Client: The target is a TPM domain-containing protein from Neisseriales, and the binder is a helical minibinder of 86 residues.

Target: MNRWQRAWRHLCSTGWQARRQFPAAQLKRLERQIAESERAHRGQLRFVVESALDWRAAWRGMSARERALQWFGELRVWDTEDNTGVLVYLLLAERRIEIVADRGIHRLAPAGEWAGICADMQRAFAAGAHVEGLESGLRRIHALLLAHAPRNGEPFVNELPDQVVVR

Starting binder: GKEEIRELKKFLENAEAGYKENGVSKEAIIEPIEFFVLEVAEDLSEEDIEEFKRIFEKARRENDDLEVFFEAMKEFLDRVERELNQ

Folding the sequences together gives this model.
Amino acid sequence: MNRWQRAWRHLCSTGWQARRQFPAAQLKRLERQIAESERAHRGQLRFVVESALDWRAAWRGMSARERALQWFGELRVWDTEDNTGVLVYLLLAERRIEIVADRGIHRLAPAGEWAGICADMQRAFAAGAHVEGLESGLRRIHALLLAHAPRNGEPFVNELPDQVVVR
Amino acid sequence: GKEEIRELKKFLENAEAGYKENGVSKEAIIEPIEFFVLEVAEDLSEEDIEEFKRIFEKARRENDDLEVFFEAMKEFLDRVERELNQ
């Protein structure tokens, strides 16, 4: 896909499509699952669903990962006591998923485990199972965090909002 | 370049179809096309640049229907392409 085609794809992707694919009741269910997951491990989870990049950024070659890092900063996912924030970013226009884990979590798991989770989510998304893909990804992330960063009797403190951002 | 003008003509055709089908705002159509014409401005004469600016000024000032804009832009890009083929 050349720059012109990429810019066009992002220009034509609309937020209405994202809202149709992520109905409010299913988003609410996912948000409850996020909140419930966080009680068992030290990770703080943020999910972002974005319809498209700014078409100028797409033209200039911005990657989905670069955009995920911007969201990581914008949502202050870094703002946790032990660097335990995890961002899951879905870019609908390109059917791309990126997972950005802060240092307190990233180093606890082998690099291949994060890549495997991302690949499974991308397969579900490519098959049209959008919300199911996010729920499956959450289950995989939950298992990973429970194995490597369990909450050992410490009081739960929710450090980041659990709402799924849909833009 | 000739190749860039051809890509811009394809973009214009896609933008016109998308405008009619998807309800994209006028500025969401006009702004990207303006940007892409400026990206190829080195291939344009001063007269072509002035005509381009007039087309966009008129589209922003007048209106509600982009049909005149799309027709003017198609004619403009066809002329530029012919000039580059000389």

Which part of the target is the site, and how far can the answers be trusted?

Consultant: The site is on the target's N-terminal stretch, from Asn2 to Cys12, and a second helical stretch around Trp55 to Arg60. It is rich in tryptophan (Trp4, Trp8, Trp55, Trp59) and arginine (Arg3, Arg56, Arg60), with Ala7, Leu11 and Cys12 between them. That suggests two kinds of partner: greasy or aromatic side chains for the tryptophans, acidic ones for the arginines. Every structure and every verdict on binding here is computed, and no experiment stands behind them. The starting design has no docked arrangement that the prediction trusts, so its contacts can't be read.

Client: Start with E39L, on the binder's second helix. What does swapping an acid for a greasy side chain do?

Consultant: Predicted binding is about the same, so the starting design stays the best so far. Neither Glu39 nor Leu39 has a trustworthy set of contacts. Leucine gives up a negative charge and gains a greasy surface, but nothing here shows how the target responds to either.

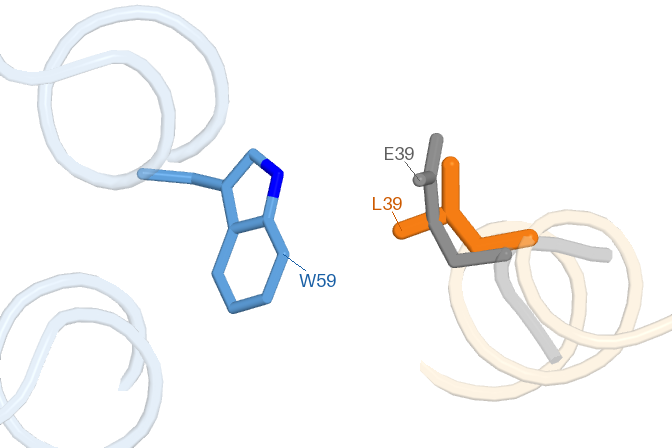
E39L on the binder, with the old side chain in gray, the new one in orange and the target's Trp59 in blue. Dashes in these pictures mark polar contacts in a single prediction; the text counts only contacts that most of the models share.

Client: And E75R, far along the chain on helix 4?

Consultant: This swap leaves predicted binding essentially unchanged, and it isn't carried forward. It reverses a charge, from acidic Glu75 to basic Arg75, but no reliable contact with the target is seen for either one.

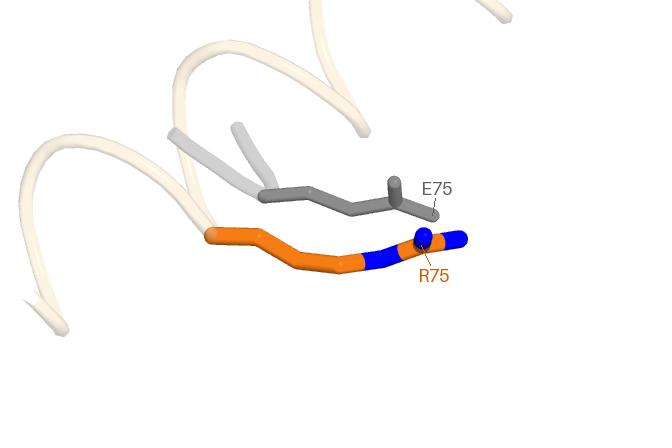
E75R on the binder's helix 4, with no target residue close enough to be drawn.

Client: Back on helix 2, what about F35E, an acid in place of an aromatic ring?

Consultant: F35E is predicted to weaken binding, so Phe35 stays. The docked position is still unsettled on both sides of the swap, so contacts can't supply the reason. A fair inference is that a charged side chain makes a poor substitute for a large greasy ring near so many tryptophans.

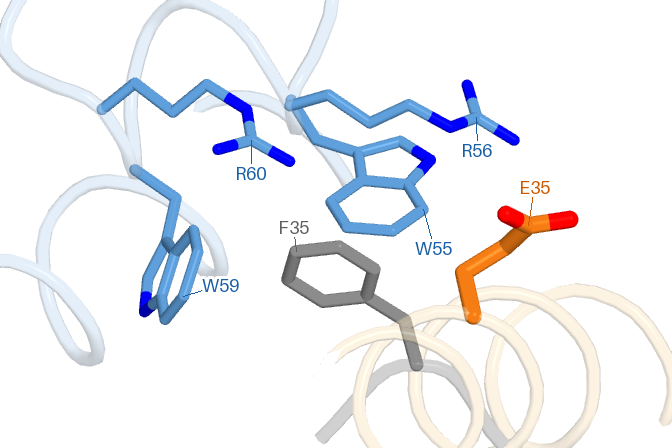
F35E on the binder, beside the target's Trp55, Arg56, Trp59 and Arg60.

Client: Does a neutral pair do any better? The design is F35N/E39Q, both on helix 2.

Consultant: Predicted binding is weaker again, and the starting design remains the best so far. Asn35 is small and polar where Phe35 is large and greasy, while Gln39 keeps roughly the size of Glu39 but drops its charge. The two swaps come together, so the loss can't be assigned to either, and no dependable contacts help to separate them.

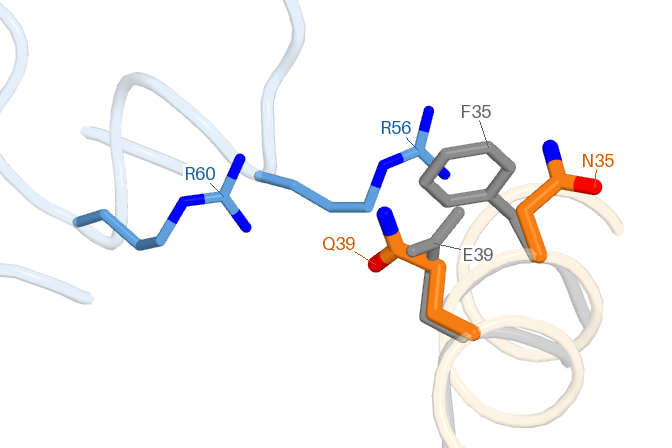
F35N/E39Q, with the old binder laid onto the new pose, near the target's Arg56 and Arg60.

Client: Helix 2 also carries a proline. What happens with P32E?

Consultant: It is predicted to weaken binding, and Pro32 stays. Proline usually fits poorly within a helix, so replacing it might look helpful, but glutamate brings a charge as well. Without a trusted pose, the contacts don't explain the result.

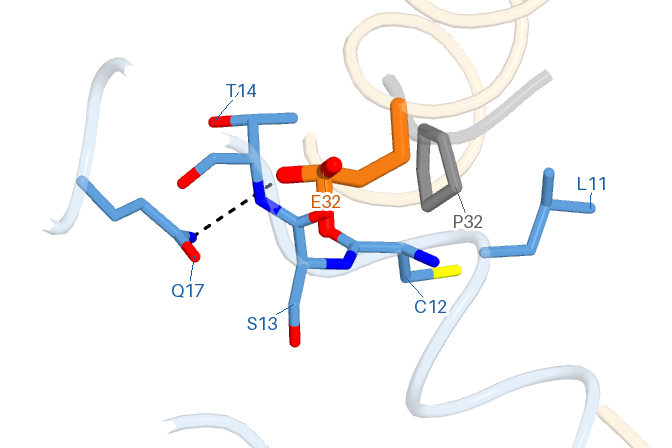
P32E, with the old binder laid onto the new pose, near the target's Leu11, Cys12, Ser13, Thr14 and Gln17.

Client: Same position, opposite character: P32W?

Consultant: P32W is predicted to strengthen binding, and it becomes the best design so far. The prediction now also settles on an interface that can be read. Trp32 lies against the target's Trp8, Leu11 and Trp55, where Pro32 had no reliable contacts. The likely reason is its broad aromatic surface, which suits greasy neighbors in a way that Glu32 could not.

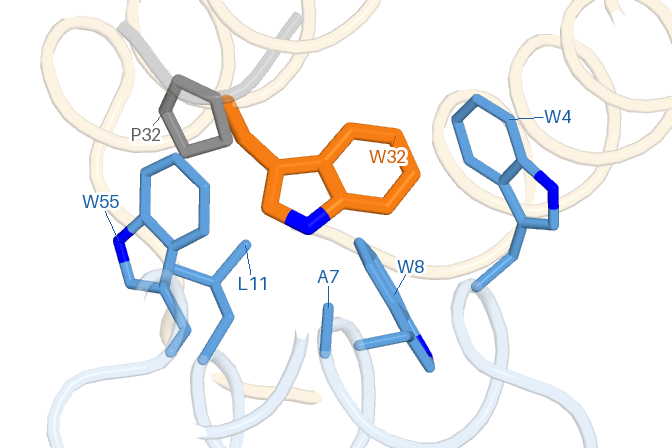
P32W on the binder, beside the target's Trp4, Ala7, Trp8, Leu11 and Trp55.

Client: With Trp32 in place, try F35D. Could an acid pair with the arginines there?

Consultant: Predicted binding is much weaker, so the swap is dropped. In the best design so far, Phe35 rests against the target's Trp55, Arg56, Trp59 and Arg60. With Asp35 the trusted pose is gone. Aspartate could in principle attract the arginines, but it is small and charged, and probably can't replace the ring's contact with the two tryptophans.

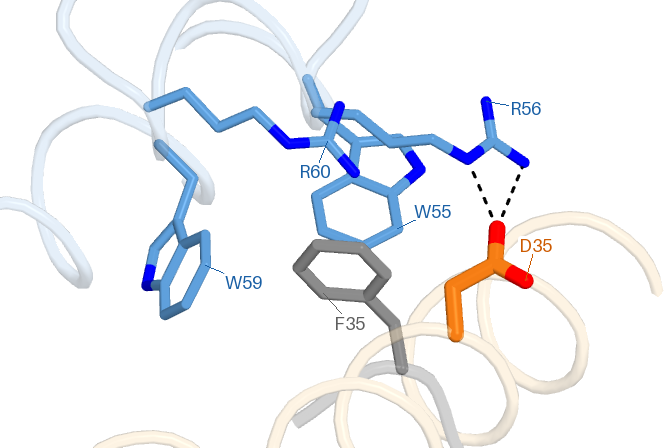
F35D on the binder, beside the target's Trp55, Arg56, Trp59 and Arg60.

Client: Now two swaps on helix 1, A15I/N22D. One adds bulk and the other adds charge.

Consultant: Together they are predicted to weaken binding, and neither is kept. Before the change, Ala15 sits against the target's Trp8, and Asn22 against Cys12. Afterward neither contact can be read with confidence. Isoleucine may be too bulky beside Trp8, but this design alone can't separate that from the effect of Asp22.

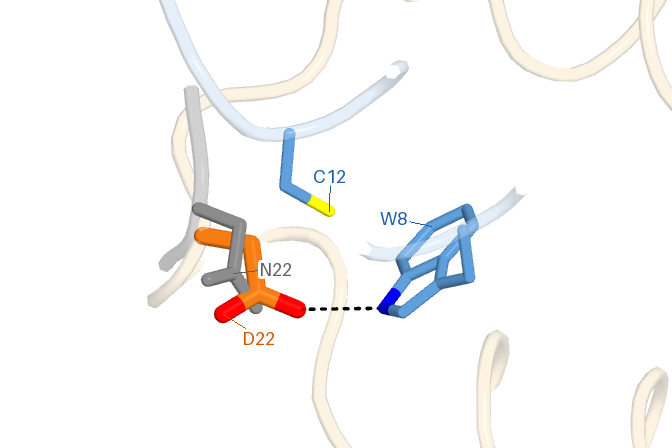
The N22D part of A15I/N22D, beside the target's Trp8 and Cys12.

Client: Further up helix 1, E7N trades an acid for a shorter neutral residue. How does it fare?

Consultant: It is predicted to weaken binding, so Glu7 remains. Glu7 lies along the target's Trp4, and Asn7 has no dependable contact to replace that. Asparagine is shorter, so it probably covers less of the tryptophan.

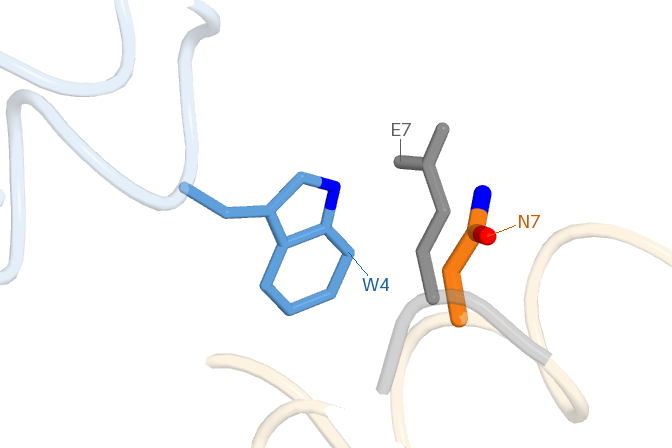
E7N on the binder, beside the target's Trp4.

Client: Tryptophan can also be tried next door, as E31W on helix 2. Does it help there?

Consultant: No, predicted binding is much weaker, and Glu31 stays. Glu31 forms a salt bridge with the target's Arg56. Trp31 carries no charge to keep that pairing, and the trusted pose disappears with it. Losing the charge is the plainest explanation.

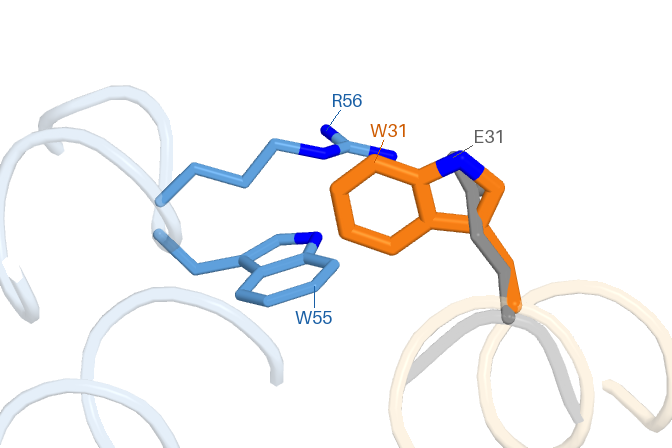
E31W, with the variant laid onto the earlier design's pose, beside the target's Trp55 and Arg56.

Client: Next is a pair on two helices, E4D/W32A. It shortens an acid on helix 1 and removes the large ring on helix 2. What is the verdict?

Consultant: Predicted binding is far stronger, and this is the new best design so far. Glu4 only grazes the target's Trp4, while Asp4 rests against it and forms a salt bridge with Arg3. Ala32 keeps contact with Trp55 but gives up Trp8 and Leu11. Elsewhere, Glu7 gains a hydrogen bond to the target's Asn2, and Glu39 now lies against Trp59, while Phe11 loses its contact with Trp4. The new salt bridge may contribute, but the two swaps are never tested apart, so neither can claim the gain.

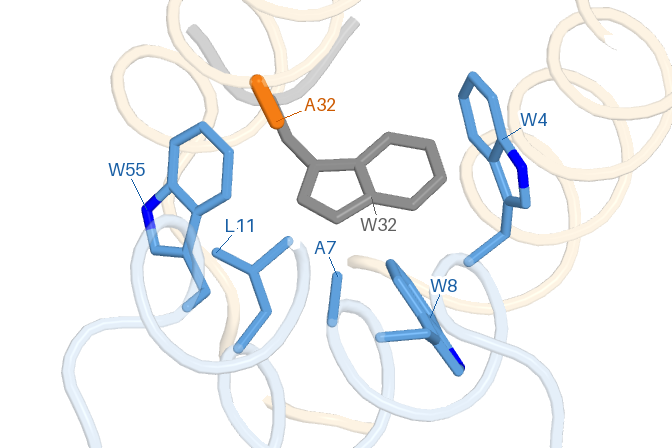
The W32A part of E4D/W32A, beside the target's Trp4, Ala7, Trp8, Leu11 and Trp55.

Client: On that design, F35I keeps position 35 greasy but loses the ring. Is that enough?

Consultant: It isn't, as F35I is predicted to weaken binding, and Phe35 stays. Ile35 still touches the target's Trp55 and Trp59 but no longer reaches Arg56 or Arg60. Nearby, Glu39 exchanges its salt bridge with Arg60 for one with Arg3. The likely reason is that isoleucine is smaller and has no aromatic face, so it covers less of the site.

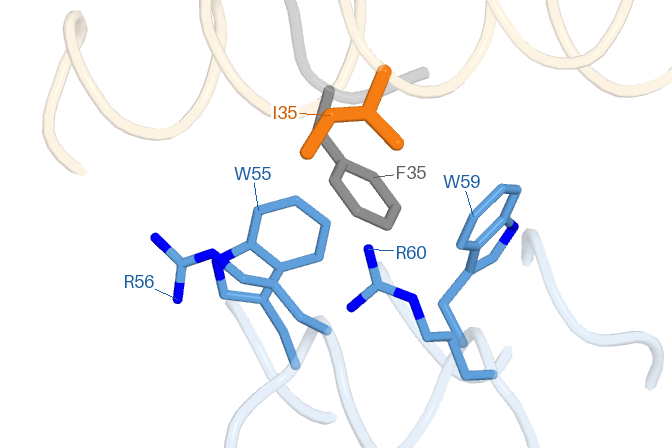
F35I on the binder, beside the target's Trp55, Arg56, Trp59 and Arg60.

Client: N22D has only been seen alongside A15I. What does it do alone?

Consultant: Predicted binding is about the same, and the swap isn't carried forward. Asn22 lies against the target's Cys12. Asp22 keeps that contact and adds Trp8, including a hydrogen bond, but Asp4 loses its contact with Trp4, and Glu7 its hydrogen bond to Asn2. These gains and losses may offset each other. The result also casts some suspicion on A15I in the earlier pair, though the rest of the design has changed since then.

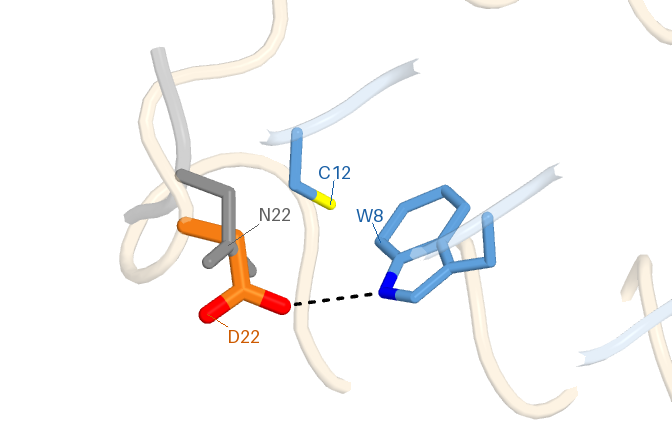
N22D alone on the binder, beside the target's Trp8 and Cys12.

Client: Then F11E/F35Y, which changes a ring on each of the two helices. What is the effect?

Consultant: Predicted binding is much weaker, and both phenylalanines stay. Phe11 rests against the target's Trp8, and Phe35 covers Trp55, Arg56, Trp59 and Arg60. Neither replacement has a trustworthy contact. Putting a charge at position 11, against a tryptophan, looks the more disruptive change, but the pair doesn't isolate it, so tyrosine at 35 remains an open question.

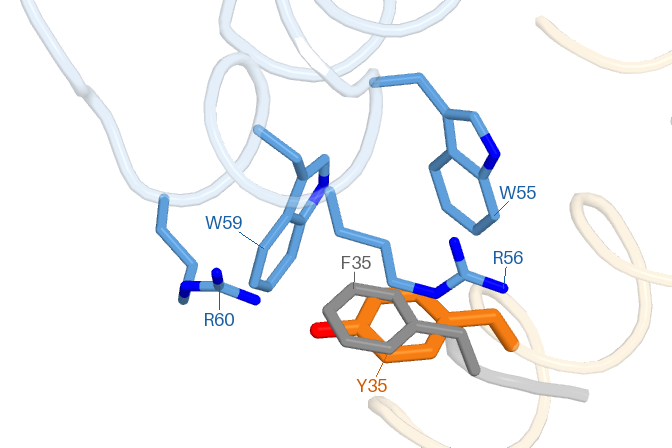
The F35Y part of F11E/F35Y, beside the target's Trp55, Arg56, Trp59 and Arg60.

Client: What about A28R on helix 2, a long basic side chain in place of a tiny one?

Consultant: A28R is predicted to strengthen binding, and it becomes the best design so far. Its own contacts are slim: Ala28 grazes the target's Leu11, and Arg28 grazes Leu11 and Trp55. Around it, Phe11 and Val40 now reach Trp4 and Glu31 touches Trp55, while Asp4 gives up its contact with Trp4. Such small changes don't clearly explain the improvement.

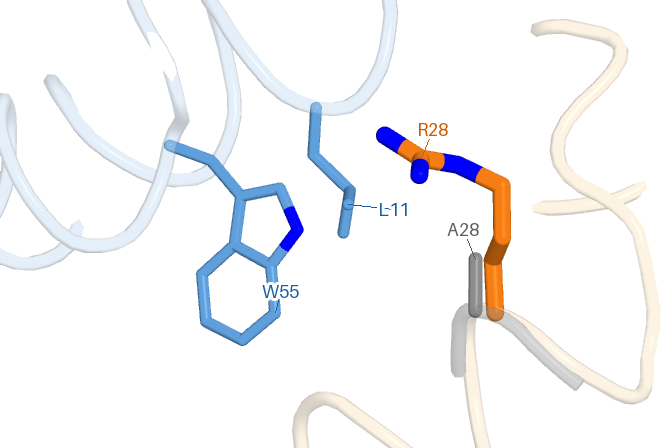
A28R on the binder, beside the target's Leu11 and Trp55.

Client: Asp4 arrived with a large gain. Does the same shortening work at position 39, as E39D?

Consultant: There it is predicted to weaken binding, so Glu39 stays. Glu39 lies against the target's Trp59 and forms a salt bridge with Arg60. Asp39 keeps the tryptophan but loses the salt bridge, and the binder's Val40 loses its contacts with Trp4 and Trp59. The charge is the same, so the shorter reach is the likely cause.

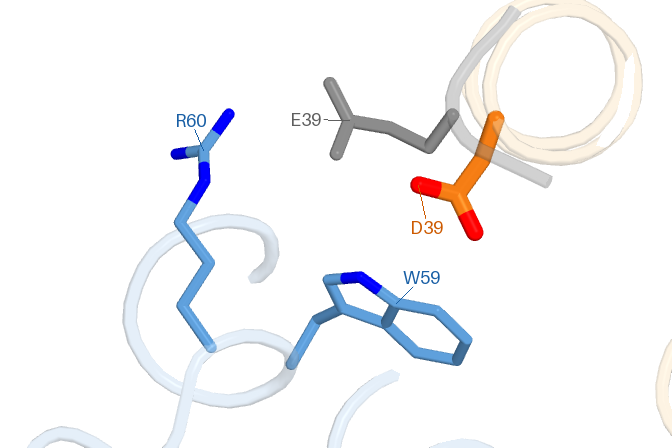
E39D on the binder, beside the target's Trp59 and Arg60.

Client: The last swap is N14M on helix 1, polar to greasy. Does the extra surface pay off?

Consultant: Predicted binding barely moves, and Asn14 is kept. Asn14 only brushes the target's Trp8, whereas Met14 lies against both Trp8 and Gln5. The added contact brings no predicted benefit, and the contacts don't say why.

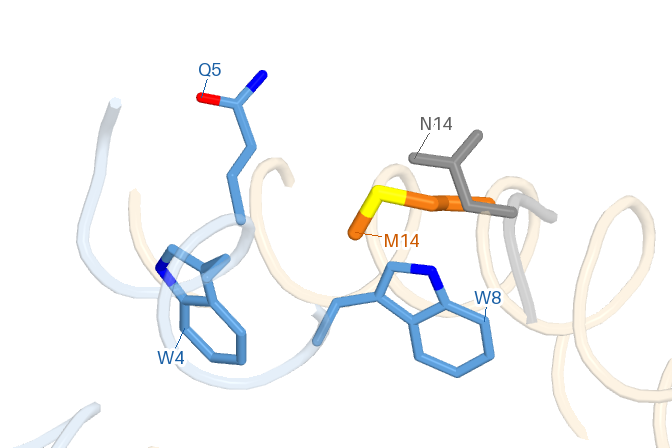
N14M on the binder, beside the target's Trp4, Gln5 and Trp8.

Client: Which design finishes as the best, and what does it look like?

Consultant: It is the one carrying E4D, A28R and P32A relative to the start, and its predicted binding is far stronger than the starting design's.

Final binder: GKEDIRELKKFLENAEAGYKENGVSKERIIEAIEFFVLEVAEDLSEEDIEEFKRIFEKARRENDDLEVFFEAMKEFLDRVERELNQ

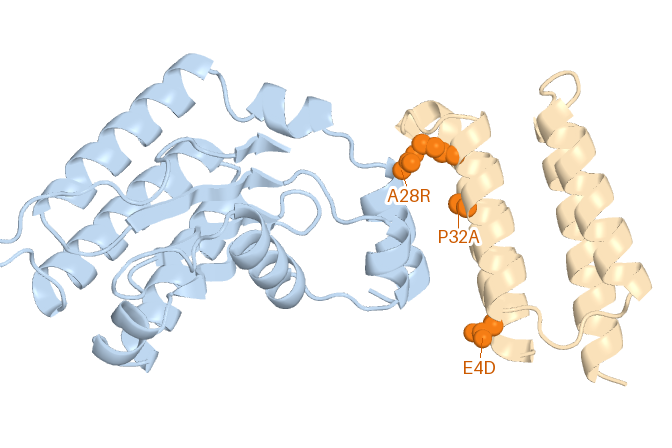
The whole final complex, with the target in pale blue, the binder in pale orange and the side chains that differ from the start as orange spheres.

Client: So what does this target want from a binder?

Consultant: The predictions favor two binder helices that set greasy side chains against the target's tryptophans and acids beside its arginines. Phe35 is the clearest anchor, spanning Trp55 to Arg60. Glutamate, aspartate and isoleucine each weaken predicted binding there, and the asparagine and tyrosine designs also lose, though each carries a second swap. Phe11, Leu8, Phe36, Ile29 and Val40 add greasy contacts with the tryptophans. Of these only Phe11 is ever changed, and only as part of a pair.

The acids need the right position and length. Glu31 pairs with Arg56, and tryptophan there is predicted to be very costly. Glu39 pairs with Arg60, and aspartate appears too short, although leucine made no difference before a trusted pose existed. Asp4 pairs with Arg3, but its value is never separated from that of Ala32. Glu7 is favored over asparagine beside Trp4.

At position 32, tryptophan outdoes proline and glutamate does worse, while alanine appears in the best design, so a large ring isn't essential. Arg28 helps for reasons the contacts leave unclear. Ala15 is best left small, with some doubt, since isoleucine was tried only in a pair. Above all, the predictions advise against putting a charge in place of the ring at 35, or giving up the acid at 31. They also caution that extra contact, as with Met14, doesn't guarantee stronger predicted binding.